# Nanobody replacements at the ThiS interface

The target is thiamine biosynthesis protein ThiS from Nitrospirota.

Target sequence: MDIIITINGKSQNIKEGNTLMSLLKFLDINPGRVAVEYNREIIDKGQYDSVRLKENDNLEIITFVGGGNV

Starting nanobody, numbered sequentially along its chain: AVQLQASGGGFVQPGGSLRLSCAASGFSISDYHMGWFRQAPGKEREFVSYIFRSGRNSYYEDSVKGRFTISRDNSKNTVYLQMNSLRAEDTATYYCAAGYLRVDGKLPPLEDYWGQGTQVTVSS

In silico complex, binder last:
């Protein structure tokens, strides 16, 4: 089943059961090159595998191409 | 044309303060996460600070935490970096950037844009 979440202000359908880490891998995003605000809170990179995405979650994901790890 | 213009750099003694401004034109920063980076001669560009497009959260590289404050004013289309307790190792050209993660959306064409930098020199 798909759920709807918001990523950087845009609605996305993703499969139920994703963690933040599995979503980043599906999008081919290096976790070391991003920072994430999950439902208004910054999430530590060590928590990416623990955060389970659910309907109406809000993600803001920062990366800067050419800027290195953040 | 799209432009980010950093300003406010200068010559300052250790322990001093400077406030950098980054004025954007040609696009609205309200849709972008914003950041400050710096590059010293002979070194790679390094991360300094970022602020989420919401303005709720900011993050700082460890060496500047507690001394630097990033802020944004979407009504003026401008990002700021307040730098206090400056040290010789803060000497660098400072750049602002608009950052965004491409996530299969109808996003503005501007992904990352690096403006011209402003020189900060901290010397006794």
């Amino acid at each position: 089943m798909d759920i709807i979440i918001t990523i950087n202000g845009k609605s996305q359908n993703i499969k139920e059961g994703n963690t933040l880490m599995s979503l980043l891998k599906f999008l081919d995003i290096n976790p070391g090159r991003v920072a994430v605000e999950y439902n208004r809170e910054i999430i530590d990179k060590g928590q990416y595998d623990s955060v389970r995405l659910k309907e109406n979650d809000n993600l803001e994901i920062i990366t800067f191409v050419g800027g290195g790890n953040v | 044309a799209v432009q980010l213009q950093a300003s406010g750099g200068g010559f300052v003694q250790p322990g001093g303060s400077l406030r950098l401004s980054c004025a954007a034109s040609g696009f609205s920063i309200s849709d972008y996460h914003m950041g400050w980076f710096r590059q010293a001669p002979g070194k790679e560009r390094e991360f300094v600070s970022y602020i989420f497009r919401s303005g709720r959260n900011s993050y700082y590289e460890d060496s500047v935490k507690g001394r630097f404050t990033i802020s944004r004013d979407n009504s003026k289309n401008t990002v700021y970096l307040q730098m206090n307790s400056l040290r010789a190792e803060d000497t660098a050209t400072y750049y602002c950037a608009a950052g965004y993660l491409r996530v299969d959306g109808k996003l503005p064409p501007l992904e990352d844009y690096w403006g011209q930098g402003t020189q900060v020199t901290v010397s006794s």

All structures and outcomes here are computed, and none has been tested in the laboratory.

## CDR2 and the neighboring loops

Q: What does R53L/R56K/N57R, all in the binder's CDR2, do to the starting baseline?

A: It is predicted to diminish binding. In the baseline, R53 and R56 form salt bridges with target E60 and E37, respectively, and N57 hydrogen-bonds to target E37 and the R40 backbone. Leucine cannot keep a salt bridge, but the mutant has no reliable structure to show which replacement matters.

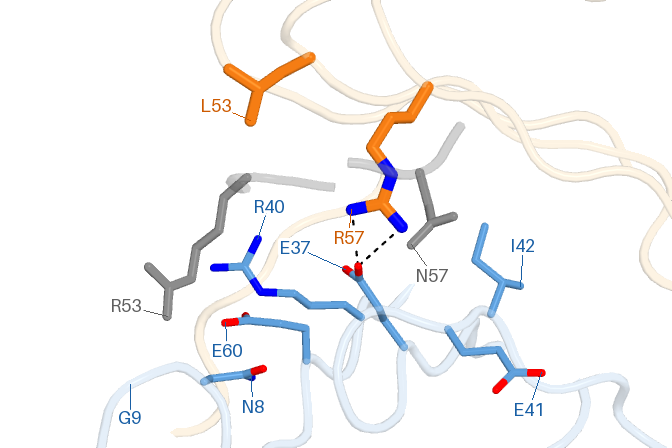
Binder N57R and R53L near target N8, E37, R40 and E60, with old side chains gray, new ones orange and target residues blue. Only one of the repeated predictions is pictured each time, with dashes for its possible hydrogen bonds; only those that persist from model to model count as bonds in the text.

Q: How does F52Y/L101M/D112I, spanning CDR2 and CDR3, fare?

A: Predicted binding diminishes. Binder F52 lies across a target patch including A35, I42 and I62, while L101 meets target I29, I61 and T63, and D112 touches target V65. An added hydroxyl may suit that patch poorly, though the mutant's placement is uncertain.

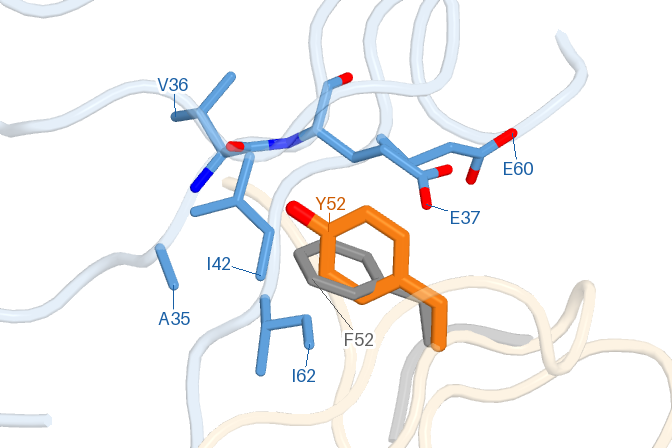
F52Y overlaid on the baseline pose, beside target A35, E37, I42 and I62.

Q: What follows from F52V/S54M/Y59F in CDR2?

A: This mutant is expected to diminish binding. Valine probably covers less of the target than the F52 ring, whereas S54 and Y59 only graze target E37 and V70. The new contacts cannot be assigned with confidence.

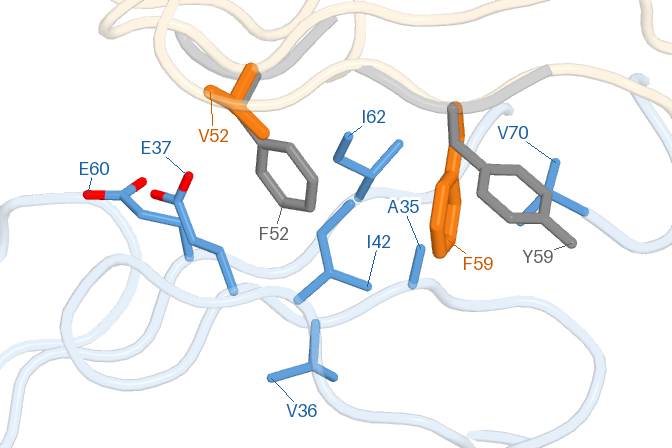
F52V and Y59F overlaid on the baseline pose, near target I42, I62 and V70.

Q: What happens with H33F/Y50I/S54R, across CDR1 and CDR2?

A: Binding is predicted to diminish. Binder H33 hydrogen-bonds to target N8 and the I61 backbone, which a phenylalanine side chain cannot do. Y50 rests against target A35, I62, F64 and V70, a spread that isoleucine may not reach. Without a dependable structure, both explanations remain inferences.

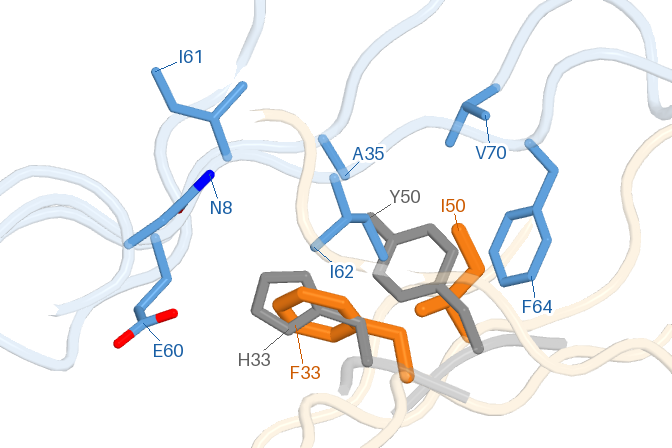
H33F and Y50I with target N8, I61, I62 and F64.

Q: How does Y50H/R53I/S54G change the picture?

A: It diminishes predicted binding and yields no trustworthy arrangement. Histidine offers a smaller, more polar ring to a nonpolar target surface, isoleucine gives up the charge that pairs with target E60, and glycine may loosen CDR2. Any of these could contribute.

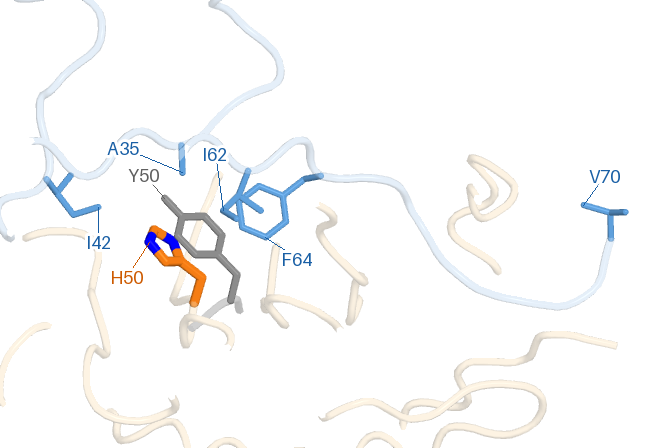
Y50H among target A35, I42, I62, F64 and V70.

Q: What is the effect of G35W/N57R/A98V, with a replacement in each CDR?

A: Modelled binding diminishes. Binder G35 and A98 just brush target F64 and may lack room for larger side chains, while arginine may overshoot the hydrogen-bond partners of N57. How this mutant sits is unresolved.

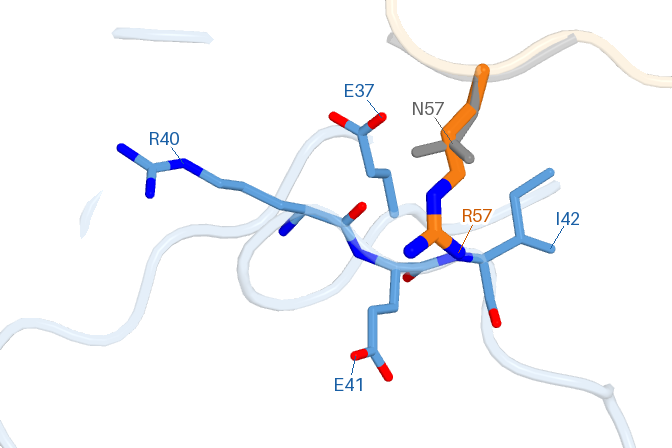
N57R overlaid on the baseline pose, beside target E37, R40, E41 and I42.

Q: What about R53Q/N57T/Y100K, in CDR2 and CDR3?

A: The combination is predicted to diminish binding. Glutamine removes the charge facing target E60, threonine shortens the reach toward target E37, and lysine replaces a ring resting on target N8. No firm model separates these possible costs.

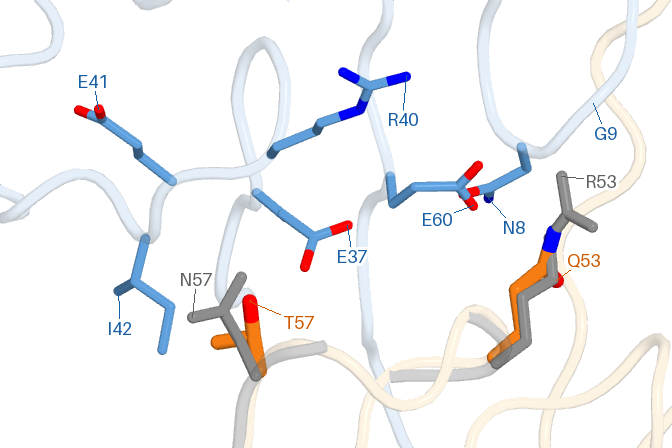
N57T and R53Q overlaid on the baseline pose, near target N8, E37, R40 and E60.

## CDR3 and the region around target R40

Q: What does P108V in CDR3 do alone?

A: Predicted binding is essentially unchanged, so the starting baseline stays. P108 has no consistent contact with the target, and the mutant cannot be placed reliably.

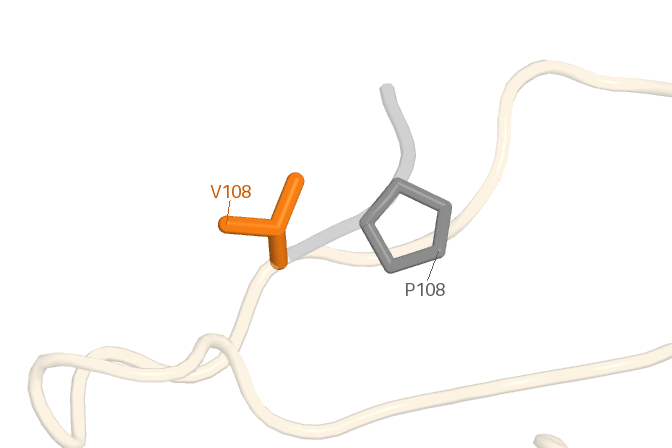
P108V overlaid on the baseline pose, with no target residue close enough to draw.

Q: How does R56Y/G99Y/Y100V compare?

A: It is predicted to boost binding and becomes the baseline. Binder R56 pairs with target E37 but also sits near the positive target R40. Y56 instead rests on R40 and hydrogen-bonds to it, plausibly relieving repulsion. In CDR3, Y99 reaches target I62, while V100 loses the contacts that Y100 makes with target N8 and T63. This mutant alone cannot apportion the gain.

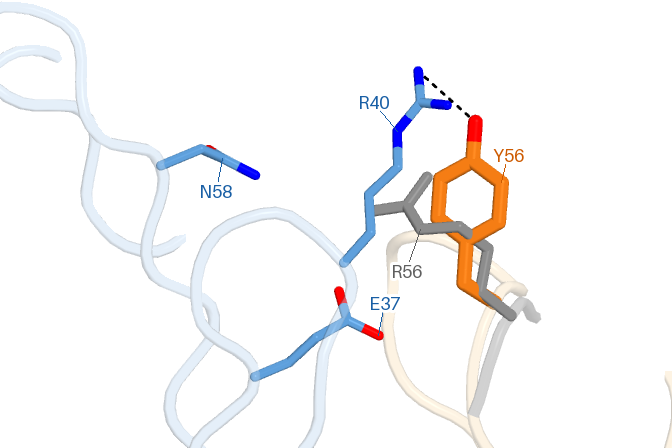
R56Y beside target E37, R40 and N58.

Q: What does P108V do on this baseline?

A: Here it diminishes predicted binding. The proline still has no consistent target partner, and the mutant's placement is uncertain, so contacts do not explain why the two backgrounds respond differently.

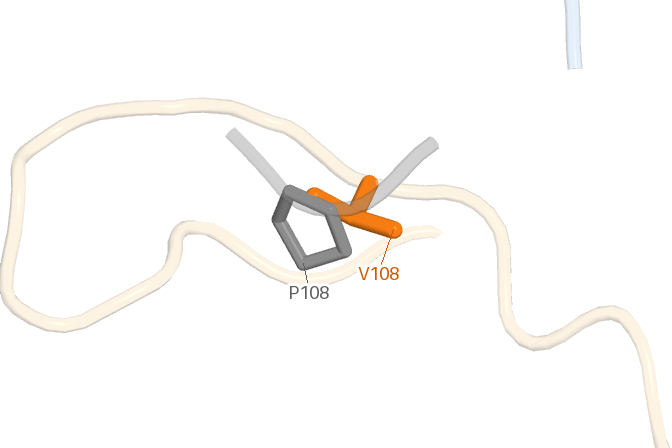
P108V, with no target residue near enough to show.

Q: What comes of N57Y in CDR2?

A: Binding is predicted to diminish sharply. The small amide of N57 hydrogen-bonds to target E37 and the R40 backbone while touching target I42. A bulky ring probably cannot reproduce that geometry, although no dependable structure shows where it goes.

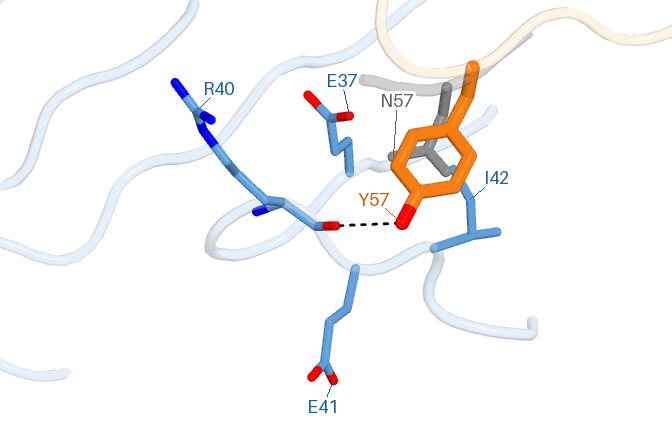
N57Y with target E37, R40, E41 and I42.

Q: How much does D112E in CDR3 matter?

A: It is predicted to boost binding greatly and is carried into the baseline. D112 has no persistent target contact in this background, and the longer glutamate only skims target V65. Elsewhere, binder R53, V100 and the L101 backbone gain contacts with target N8, while Y50 loses target A35 and F64, and H33 loses target E60. The benefit may therefore come from a shift in how the loops sit.

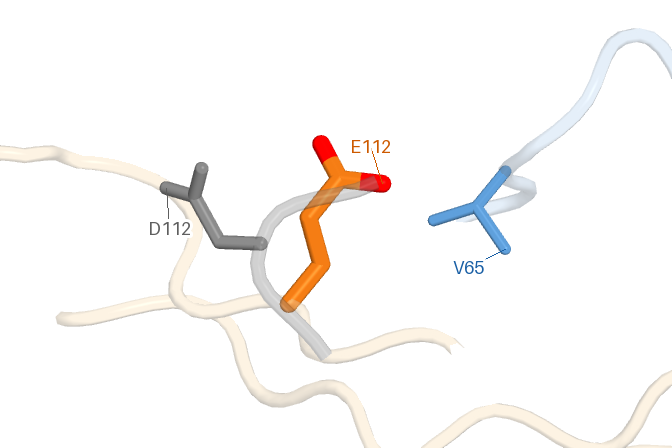
D112E near target V65, with the earlier binder overlaid on the new pose.

Q: What happens when Y56R restores the starting residue?

A: Predicted binding diminishes steeply. Arginine again lies against the like-charged target R40, now without a salt bridge to target E37. This isolates position 56 and suggests that a neutral ring suits the site better than a positive charge.

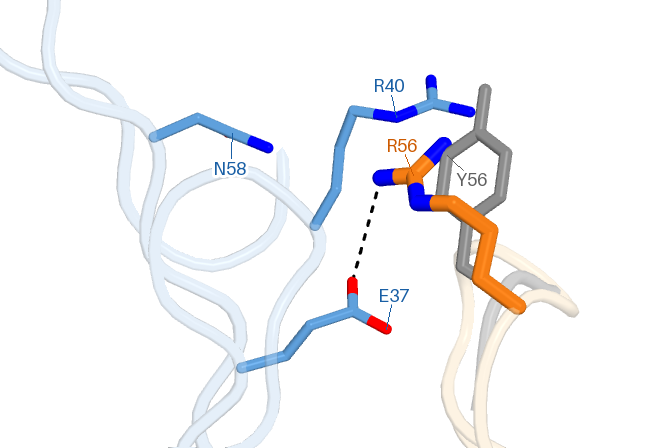
Y56R beside target E37, R40 and N58.

## Contacts along the target's strands

Q: What does V103I in CDR3 change?

A: Predicted binding stays about level, and the baseline keeps valine. Both side chains nestle against target I7, Q12 and L27. The mutant adds a backbone hydrogen bond to target Q12 without evident benefit.

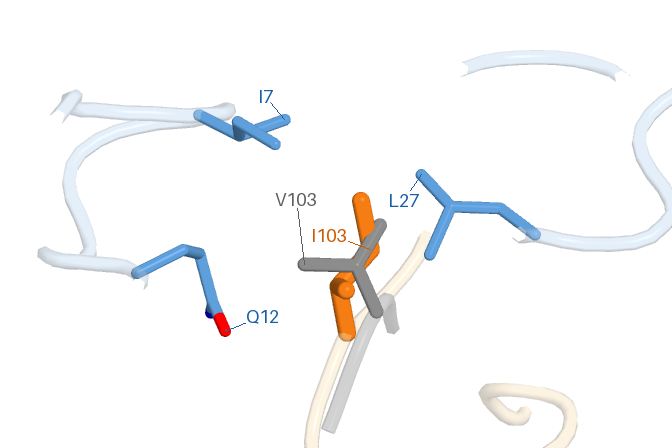
V103I against target I7, Q12 and L27.

Q: How does S54H in CDR2 fare?

A: It is expected to diminish binding markedly. In this baseline, S54 hydrogen-bonds to target E37 and touches target E60. Histidine moves the hydrogen bond to E60, and neighboring binder R53 loses contact with target N8. A small hydroxyl seems to fit better between these glutamates.

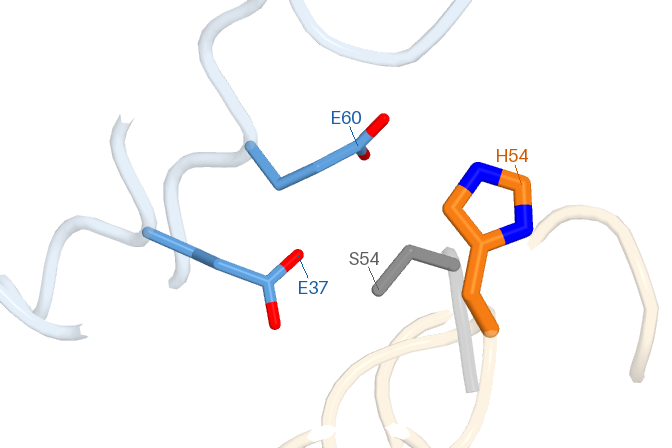
S54H with target E37 and E60.

Q: What results from Y50A/Y59E/L110Y, in CDR2 and CDR3?

A: Computed binding diminishes greatly. Alanine gives up the hold of Y50 on target I62 and V70, leaving only glancing contact. Binder position 59 moves from target V70 to A35, and position 110 keeps target V65 but loses T63. Reduced nonpolar coverage is a plausible shared cause.

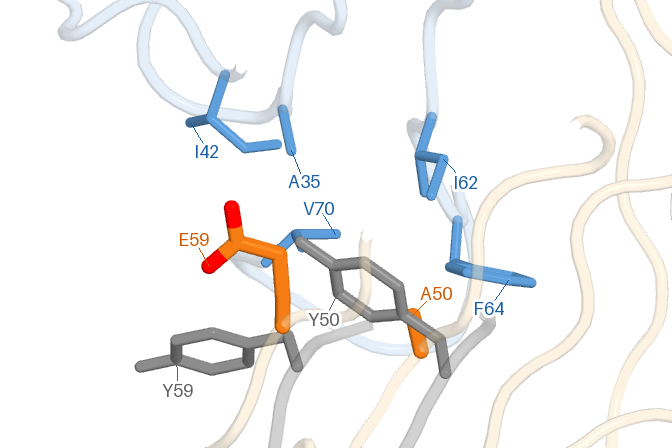
Y50A and Y59E near target A35, I62, F64 and V70.

Q: What does Y99E in CDR3 do?

A: It leaves predicted binding much the same, and tyrosine stays. Y99 lies against target I62 and V65. Glutamate keeps I62, loses V65 and hydrogen-bonds to the side chain and backbone of target T63, perhaps an even trade.

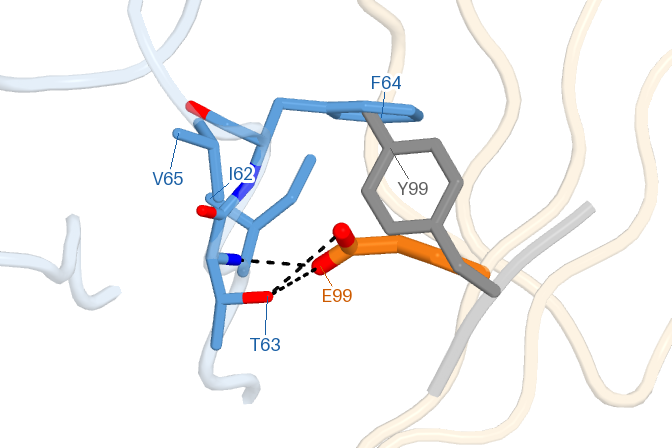
Y99E beside target I62, T63, F64 and V65.

Q: How does H33N/F52W/N57R, in CDR1 and CDR2, compare?

A: It is predicted to diminish binding severely. The replacements alter the binder's hydrogen-bond partners for target N8 and E37 and enlarge the ring over target I42 and I62. Crowding or lost bonds could be responsible, but the mutant's arrangement is too uncertain to tell.

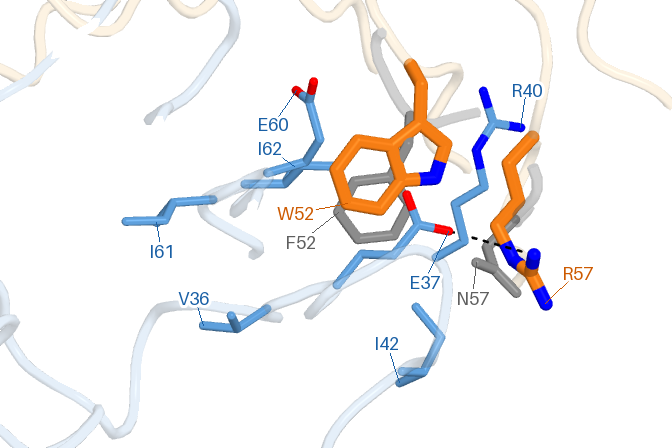
F52W and N57R near target E37, R40, I42 and I62.

## The whole interface

The best design carries R56Y/G99Y/Y100V/D112E. It has a confidently modelled interface and is predicted to bind far better than the starting nanobody.

Final sequence: AVQLQASGGGFVQPGGSLRLSCAASGFSISDYHMGWFRQAPGKEREFVSYIFRSGYNSYYEDSVKGRFTISRDNSKNTVYLQMNSLRAEDTATYYCAAYVLRVDGKLPPLEEYWGQGTQVTVSS

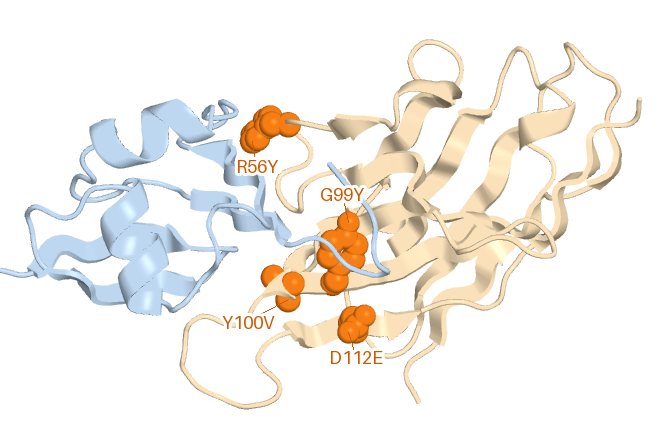
The final complex, with the target pale blue, the binder pale orange and side chains that differ from the start as orange spheres.

The predictions favor small polar side chains at binder positions 54 and 57, where they hydrogen-bond to target E37, and a neutral tyrosine at 56 against target R40. They also favor glutamate over aspartate at 112, apparently for indirect reasons.

They support keeping binder H33 for hydrogen bonds to target N8 and I61, the rings of Y50 and F52 over target I62, and the positive R53 opposite target E60, though these positions change only in combined mutants. There is some freedom in CDR3, where position 99 accepts tyrosine or glutamate and 103 accepts valine or isoleucine.

The clearest things to avoid, by these predictions, are rings at binder positions 54 and 57 and arginine at 56. Valine in place of binder P108 is at best neutral.